The target is a HIRAN domain-containing protein from Gammaproteobacteria.

Target sequence: MLLQESPLAGYQYHRAPGIWQFLQIGETLRLRREPANRYDRNAISVWFKNEHLGYVPRSENRTLAQMMDRGELLEGRIVRLLEDDNPWRRIRFSVFLST

Starting nanobody, numbered sequentially along the chain: QVQLVESGGGLVQPGGSLRLSCVDSRSLISNYPANWYRQAPGKERELVAALALDGITNYADSVKGRFTISRDNAKNTVYLQMRDLKPEDTAVYYCNLQNPFDDDDGPWGQGTQVTVSS

Structure prediction before any mutation:
Amino acid sequence: MLLQESPLAGYQYHRAPGIWQFLQIGETLRLRREPANRYDRNAISVWFKNEHLGYVPRSENRTLAQMMDRGELLEGRIVRLLEDDNPWRRIRFSVFLST
Amino acid sequence: QVQLVESGGGLVQPGGSLRLSCVDSRSLISNYPANWYRQAPGKERELVAALALDGITNYADSVKGRFTISRDNAKNTVYLQMRDLKPEDTAVYYCNLQNPFDDDDGPWGQGTQVTVSS
């Protein structure tokens, strides 16, 4: 079930720039809760395989974090890739409830 | 709103060097990732360099090997060392400190002009 679509936060601080050529629309992304994150207790990191790409935006993560904290299985999927000068606009992904 | 002041720009010949400075009066430099952006006339603002809190750096392809981002926490200052400058580096340069979970949508300061011309 589709829950939301979000831009990827923090693109320029993690591994996505180094692996850009391997990213494709439709690829599955893993979501990891980071409840001990010093900057945001609702933080959810976004991963392509073993590469940390960034985060679900802070403005959009509260409900997803609560779902994950009660044991719901969420996954992401790349829905847009743009070579944009603004890193916030480079990757968009959907979040789904897994079965 | 703007708490960051850029300086160090100027007119320089091709192949020259400049070091840009970005001073944070709020003393937040050590708490956030830092960025340098640039905007040439008629173009969108583009990311030039990013420095994560853990020291990871990322650069635009057009400046790799020529530009170095760094910070000095004791001086609350972020630097952009530019070497081997080219006419296409001509732009207004902006810094920011960014909450890594939020968009880099401003507000932006006045920036510092870099002009590379023979």

Every structure here is computed, and every statement about binding is a prediction from a modelled interface, not a measurement.

The first mutant changes the nanobody's alanine 50 to glycine in CDR2 and aspartate 103 to glutamine in CDR3. Ala50 rests against the target's Gln12 and Tyr13, and Asp103 against its Trp88. The mutant is predicted to associate less readily than the starting design, which remains the current lead. No reliable pose emerges. Losing the alanine's methyl group may loosen the packing, but either mutation could be responsible.

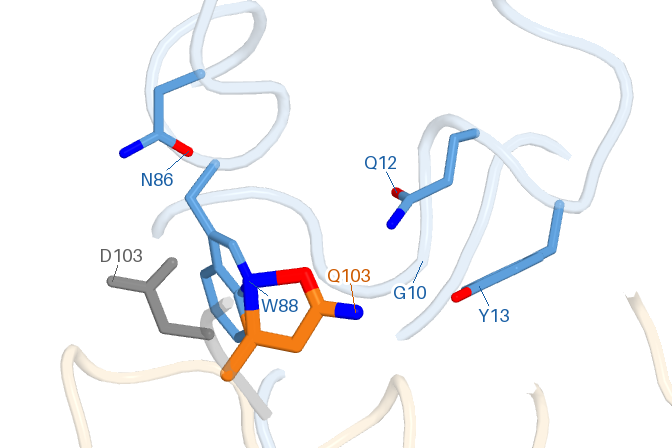
Aspartate 103 to glutamine near the target's Gln12, Tyr13 and Trp88, with the old side chain gray, the new one orange and target residues blue. Each close-up shows one of several predicted models, with close polar atoms joined by dashes; the description keeps to bonds found in a majority of the models.

Next come asparagine 35 to aspartate in CDR1 and leucine 53 to glutamate in CDR2. Asn35 hydrogen-bonds to the target's Gln12 and Tyr13, while Leu53 lies against its Tyr39. Set against the current lead, predicted binding is indistinguishable, so neither is kept. Asp35 preserves the hydrogen bonds, and Glu53 adds one to Tyr39 plus a salt bridge to the target's Arg38. The cost of stripping water from the new charges may cancel the gain.

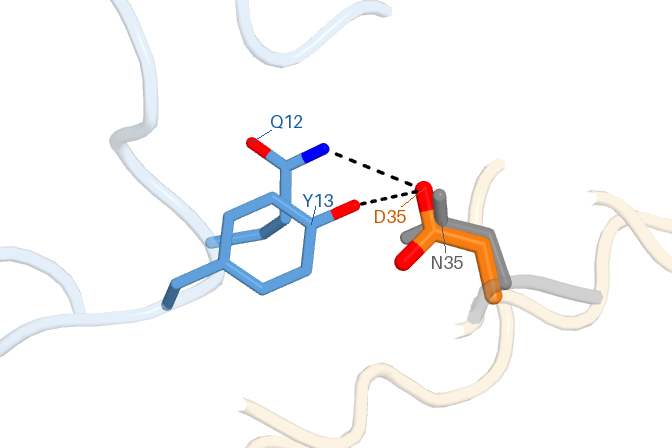
Asparagine 35 to aspartate, with the target's Gln12 and Tyr13.

Another mutant takes the same asparagine 35 to isoleucine, and asparagine 99 to threonine in CDR3, where Asn99 only grazes the target's Arg58. Next to the current lead, it is predicted to bind worse, and it has no dependable pose. Isoleucine cannot hydrogen-bond through its side chain, a plausible cause that is not separated from the threonine's effect.

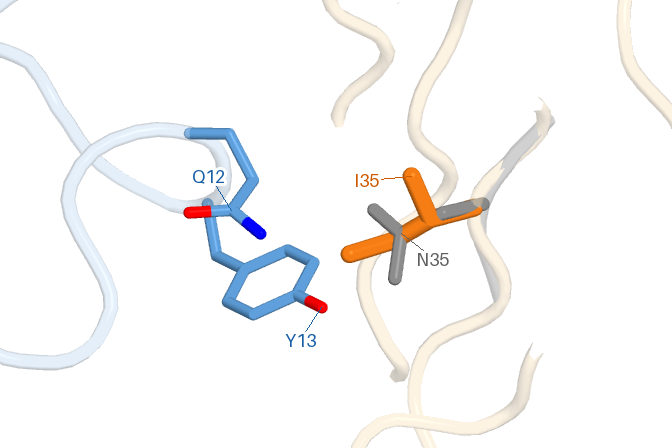
Asparagine 35 to isoleucine, overlaid on the earlier pose, with the target's Gln12 and Tyr13.

Asparagine 35 to aspartate returns, now with aspartate 102 to alanine. Asp102, in CDR3, forms a salt bridge with the target's Arg58. The expected affinity trails that of the current lead, and the pose is uncertain. Since Asp35 is tolerated alongside Glu53, suspicion falls on the missing salt bridge.

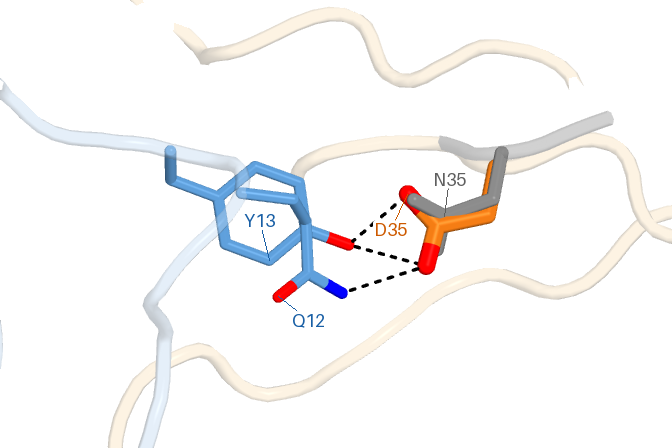
Asparagine 35 to aspartate beside the target's Gln12 and Tyr13.

Asparagine 35 to leucine is paired with isoleucine 56 to leucine, at a CDR2 position that just brushes the target's Tyr13. The modelled mutant associates less readily than the current lead, again without a trustworthy pose. Leucine is close to asparagine in shape, so polarity may be what position 35 needs, although Leu56 could contribute.

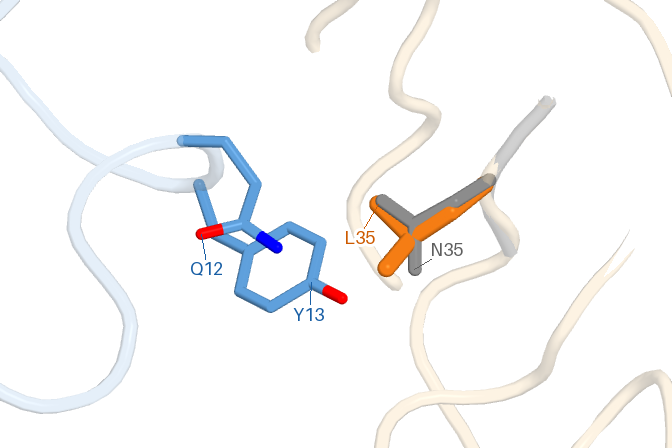
Asparagine 35 to leucine, superposed on the earlier pose, with the target's Gln12 and Tyr13.

Aspartate 105 to proline alters a CDR3 residue with no consistent target contact. Compared with the current lead, computed binding is about the same, and the proline is not retained. It settles against the target's Trp88, and the nanobody's Glu44 no longer sits near the like-charged Asp84 of the target, but neither brings a clear benefit.

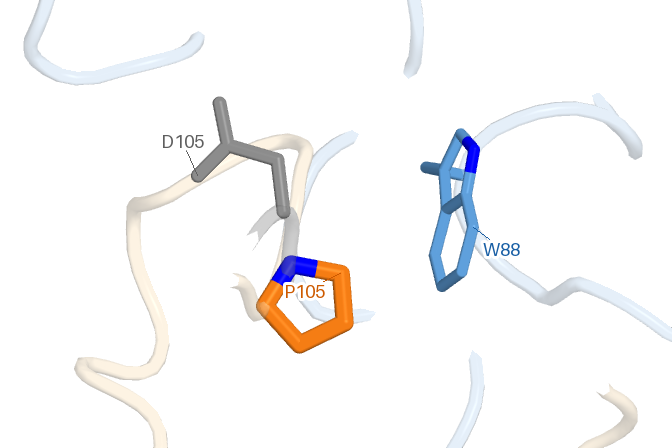
Aspartate 105 to proline by the target's Trp88, with the old binder overlaid on the new pose.

Aspartate 103 to valine replaces the carboxylate lying against the target's Trp88. This mutant is predicted to bind better and becomes the current lead. Val103 keeps Trp88 and also reaches the target's Pro7, Ala9 and Pro57. That patch is nonpolar, so a compact hydrocarbon probably suits it better than a charge, enough to outweigh a lost backbone hydrogen bond from the nanobody's Asn31 to the target's Tyr39.

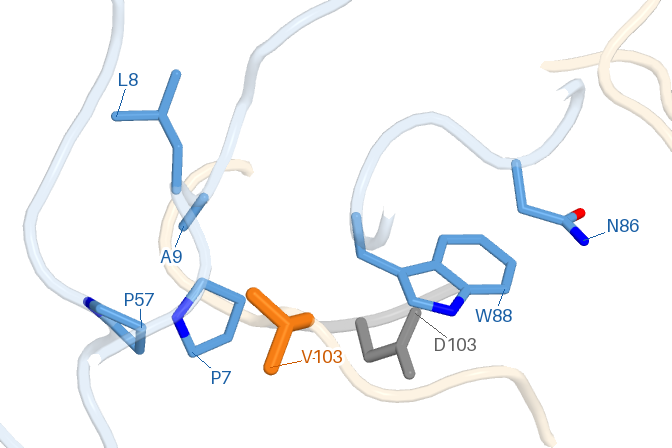
Aspartate 103 to valine among the target's Pro7, Ala9, Pro57 and Trp88.

Asparagine 35 to threonine changes only the partner of the target's Gln12 and Tyr13. Predicted affinity falls below the current lead's, and no convincing pose is found. Being polar is evidently not enough here. Threonine's short, branched side chain may fit poorly or misplace its hydroxyl.

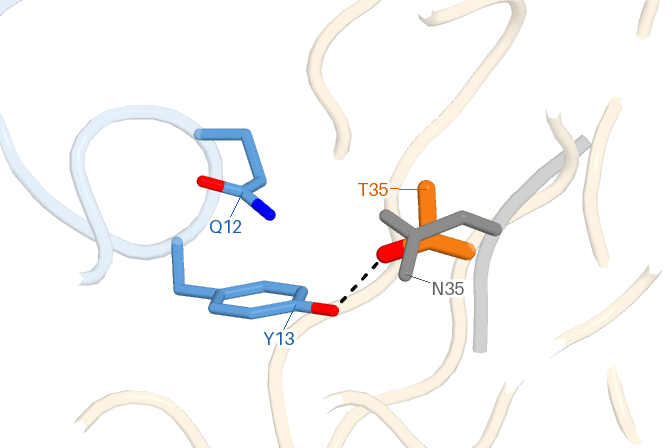
Asparagine 35 to threonine, with the target's Gln12 and Tyr13.

Asparagine 35 to serine comes with phenylalanine 101 to serine in CDR3. Phe101 packs against the target's Tyr39 and Tyr55 and makes a backbone hydrogen bond with its Arg58. The mutant is expected to associate about as readily as the current lead, which stays. Ser35 still bonds to Tyr13, while the nanobody's Tyr37 picks up Gln12. Ser101 loses Tyr39 but keeps Tyr55 and the backbone bond, and the nanobody's Asn31 regains its bond to Tyr39. Neighbours seem able to compensate for the smaller side chains.

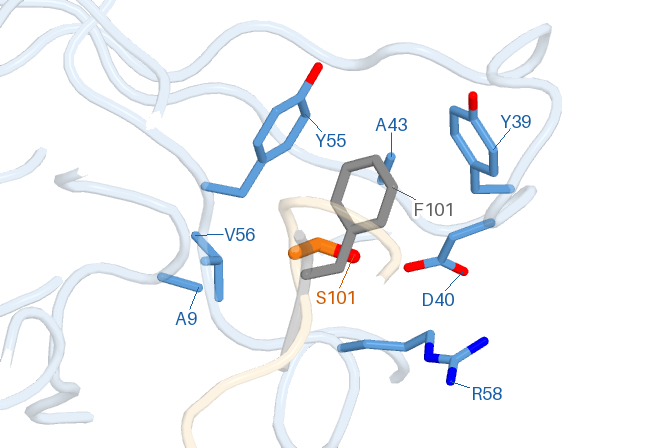
Phenylalanine 101 to serine near the target's Tyr39, Tyr55 and Arg58.

Proline 33 to tryptophan in CDR1 is combined with alanine 50 to serine. Both old residues pack against the target's Tyr13, and Ala50 also meets Gln12. Against the current lead, modelled binding is inferior, with no well-defined pose. Tryptophan may crowd the tyrosine, or serine may bring an unwelcome hydroxyl into close packing.

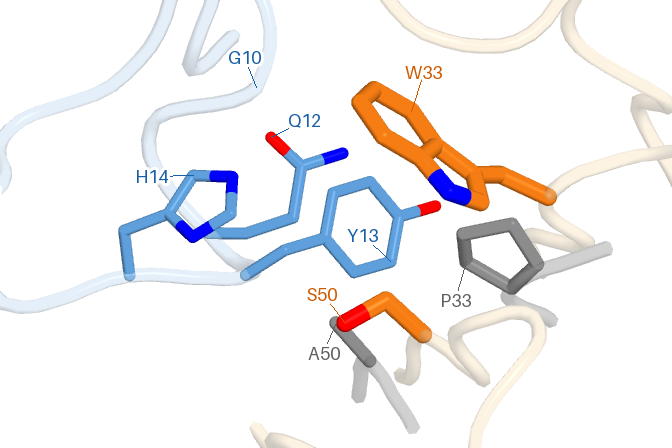
Proline 33 to tryptophan and alanine 50 to serine around the target's Gln12, Tyr13 and His14.

The next mutations are isoleucine 56 to tyrosine and asparagine 99 to serine. Ile56 now has no persistent contact, and Asn99 scarcely reaches the target's Arg58. The mutant is predicted to bind far better and takes over as the current lead. Tyr56 lies against the target's Tyr13 and His14 and hydrogen-bonds to its Arg15, while Ser99 hydrogen-bonds to Arg58. The nanobody's Gln98 and Phe101 also gain packing on Trp88 and Arg58, respectively. Two nearly idle positions now engage the target, probably explaining the gain, though their shares are unknown.

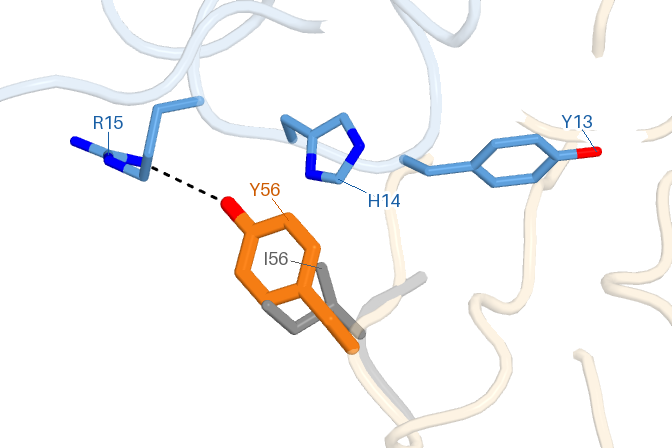
Isoleucine 56 to tyrosine, with the target's Tyr13, His14 and Arg15.

Proline 100 to leucine and aspartate 105 to valine both fall in CDR3. Pro100 packs against the target's Tyr13 and bonds backbone to backbone with its Gly10, and Asp105 now touches Trp88. Computed affinity falls far short of the current lead's. Those contacts survive, and Leu100 even adds the target's Tyr55. Elsewhere, the nanobody's Tyr56 loses its bond to Arg15 and its Gln98 leaves Trp88, but the contacts hardly explain so large a drop.

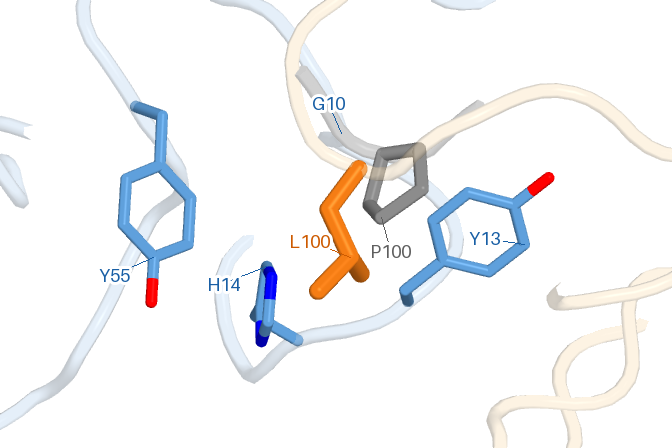
Proline 100 to leucine among the target's Gly10, Tyr13, His14 and Tyr55.

Asparagine 31 to aspartate, at a CDR1 position presently without a steady partner, accompanies aspartate 105 to proline beside the target's Trp88. The mutant is predicted to associate more readily, and both mutations enter the current lead. Asp31 only skims the target's Tyr39, and Pro105 stays on Trp88, so the contacts reveal little. Proline may stiffen the loop, or Asp31 may feel the target's Arg38. Proline alone made no clear difference earlier, but in a different background.

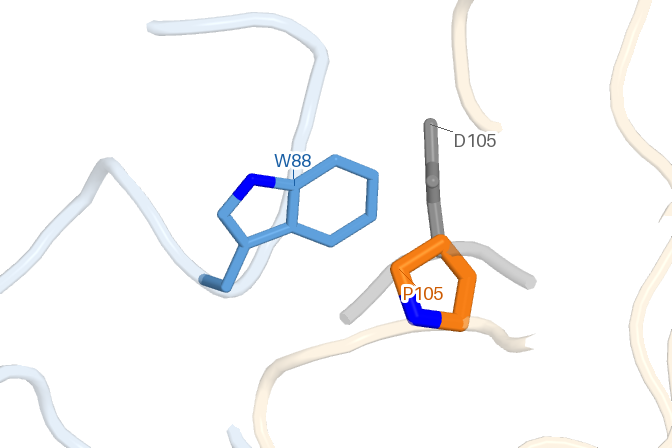
Aspartate 105 to proline, with the target's Trp88.

Alanine 34 to methionine in CDR1 is joined by proline 105 to tyrosine. Ala34 is at the fringe of the target's Tyr13, and Pro105 rests on its Trp88. Set beside the current lead, predicted binding is far inferior. The new residues keep much the same contacts, but the nanobody's framework Arg45 loses a backbone hydrogen bond to the target's Asn86. Added bulk at either position may shift the fit.

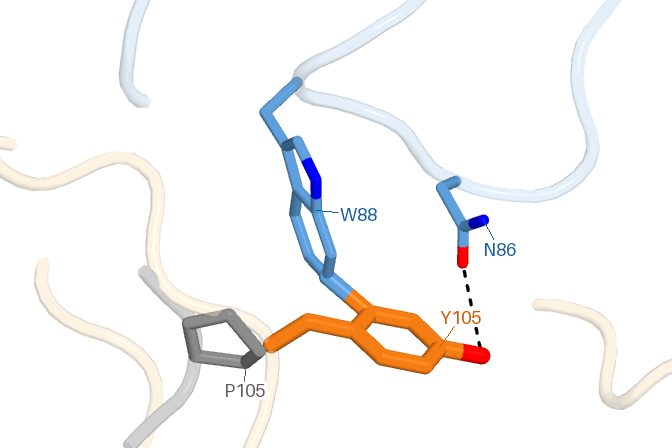
Proline 105 to tyrosine, with the target's Asn86 and Trp88.

Aspartate 104 to arginine reverses a CDR3 charge that began bonded to the target's Gln12 but now has no regular contact. Mutant and current lead are predicted to bind equally well, so Asp104 stays. Arg104 approaches the target's like-charged Arg89, and the nanobody's Val103 slips off Ala9, without evident cost. The position seems permissive.

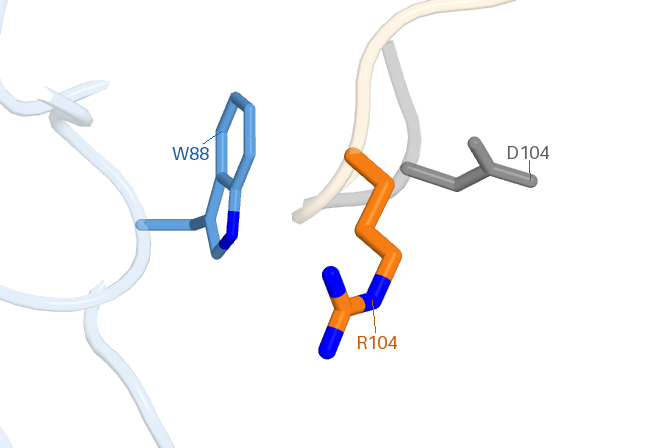
Aspartate 104 to arginine, with the target's Trp88.

Tyrosine 56 to phenylalanine is made with valine 103 to aspartate. Tyr56 covers the target's Tyr13, His14 and Arg15, and Val103 occupies the nonpolar patch around its Trp88. The expected affinity trails the current lead's. Phe56 keeps the tyrosine's packing, whereas Asp103 loses Ala9 and Trp88 and comes near the target's negative Glu60. The aspartate is the likelier cause, since the opposite swap helped on its own.

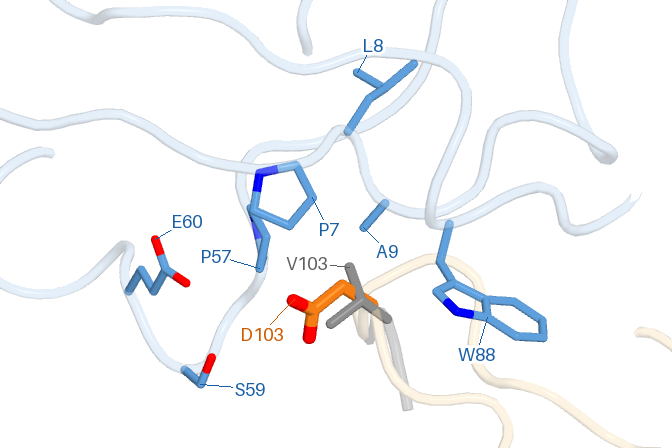
Valine 103 to aspartate among the target's Pro7, Ala9, Pro57, Glu60 and Trp88.

Glutamine 98 to tyrosine replaces a CDR3 residue that hydrogen-bonds to the target's Gln12 and makes a backbone bond with its Tyr13. The modelled mutant associates far less readily than the current lead. The backbone bond persists, but the bond to Gln12 is gone. As this is the only mutation, glutamine clearly matters, probably because its slender amide fits where a rigid ring cannot.

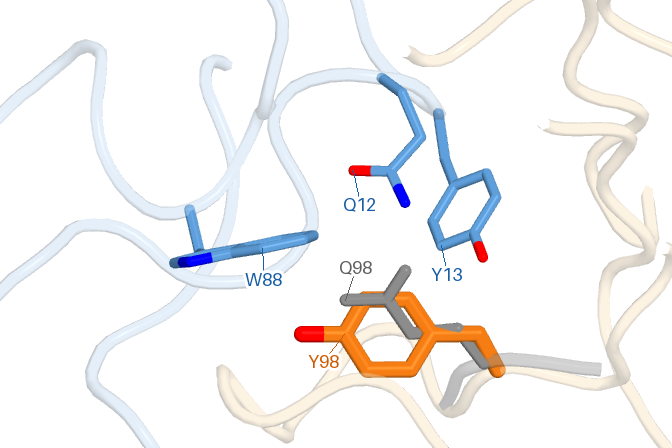
Glutamine 98 to tyrosine, with the target's Gln12, Tyr13 and Trp88.

Tyrosine 56 to histidine is combined with phenylalanine 101 to arginine. Tyr56 spans the target's Tyr13 to Arg15, and Phe101 now contacts its Asn37, Tyr39, Tyr55 and Arg58. Compared with the current lead, computed binding is much weaker. His56 barely reaches Tyr13 and His14, Arg101 gives up packing on Asn37 and Arg58, and the nanobody's Ser99 loses its bond to Arg58. Since serine is tolerated at 101, the trouble may be a positive charge beside Arg58, the smaller ring at 56, or both.

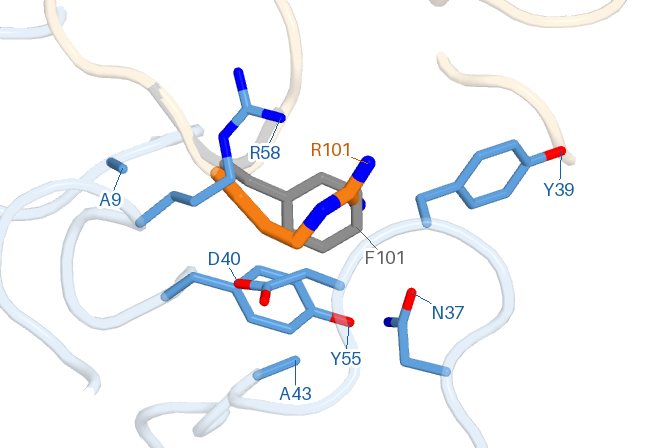
Phenylalanine 101 to arginine near the target's Asn37, Tyr39, Tyr55 and Arg58.

Leucine 28 to threonine, at a CDR1 position with no stable target contact, comes with proline 100 to glutamate, beside the target's Gly10 and Tyr13. Next to the current lead, the mutant is predicted to bind better, and both mutations are kept. Thr28 still has no steady partner. Glu100 preserves the proline's contacts, packs against the target's Tyr55 and hydrogen-bonds to its His14. Leucine also reached Tyr55, so the polar bond may be what counts, although neither mutation is tested alone.

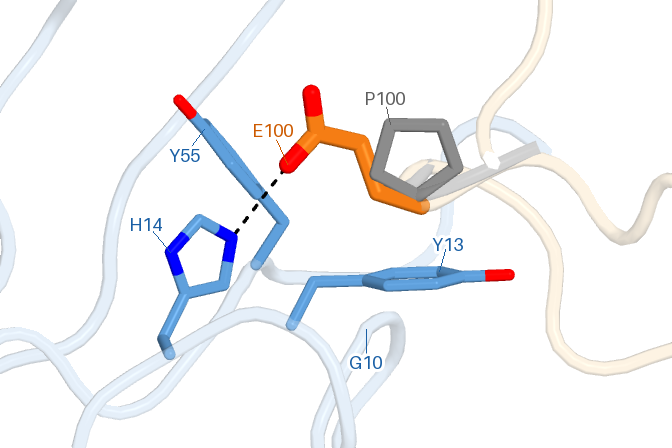
Proline 100 to glutamate among the target's Gly10, Tyr13, His14 and Tyr55.

This is the best design overall, predicted to bind far better than the starting nanobody. It carries Thr28, Asp31, Tyr56, Ser99, Glu100, Val103 and Pro105, and in its confidently modelled interface Asp31 forms a salt bridge with the target's Arg38.

Final sequence: QVQLVESGGGLVQPGGSLRLSCVDSRSTISDYPANWYRQAPGKERELVAALALDGYTNYADSVKGRFTISRDNAKNTVYLQMRDLKPEDTAVYYCNLQSEFDVDPGPWGQGTQVTVSS

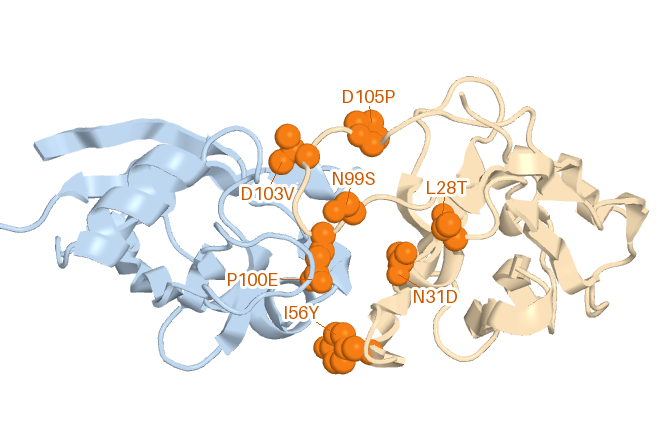
The whole final complex, with the target pale blue, the nanobody pale orange and the side chains that differ from the start as orange spheres.

The predictions favor a binder that closely surrounds the target's Gln12 and Tyr13, with Gln98 and Asn35 supplying hydrogen bonds, compact Pro33 and Ala50 packing alongside, and Tyr56 extending toward His14 and Arg15. The target's Arg58 appears to want Ser99, Asp102 and the backbone of residue 101, with Glu100 bonding nearby to Gly10 and His14. The patch formed by the target's Pro7, Ala9, Pro57 and Trp88 favors a small hydrophobic residue such as Val103, with Pro105 alongside. The models argue against tyrosine at binder position 98, threonine at 35 and aspartate at 103. Less certainly, because the evidence comes from paired mutations, they also disfavor nonpolar residues at 35, extra bulk at 33, 34 or 105, histidine at 56, arginine at 101 and loss of the charge at 102.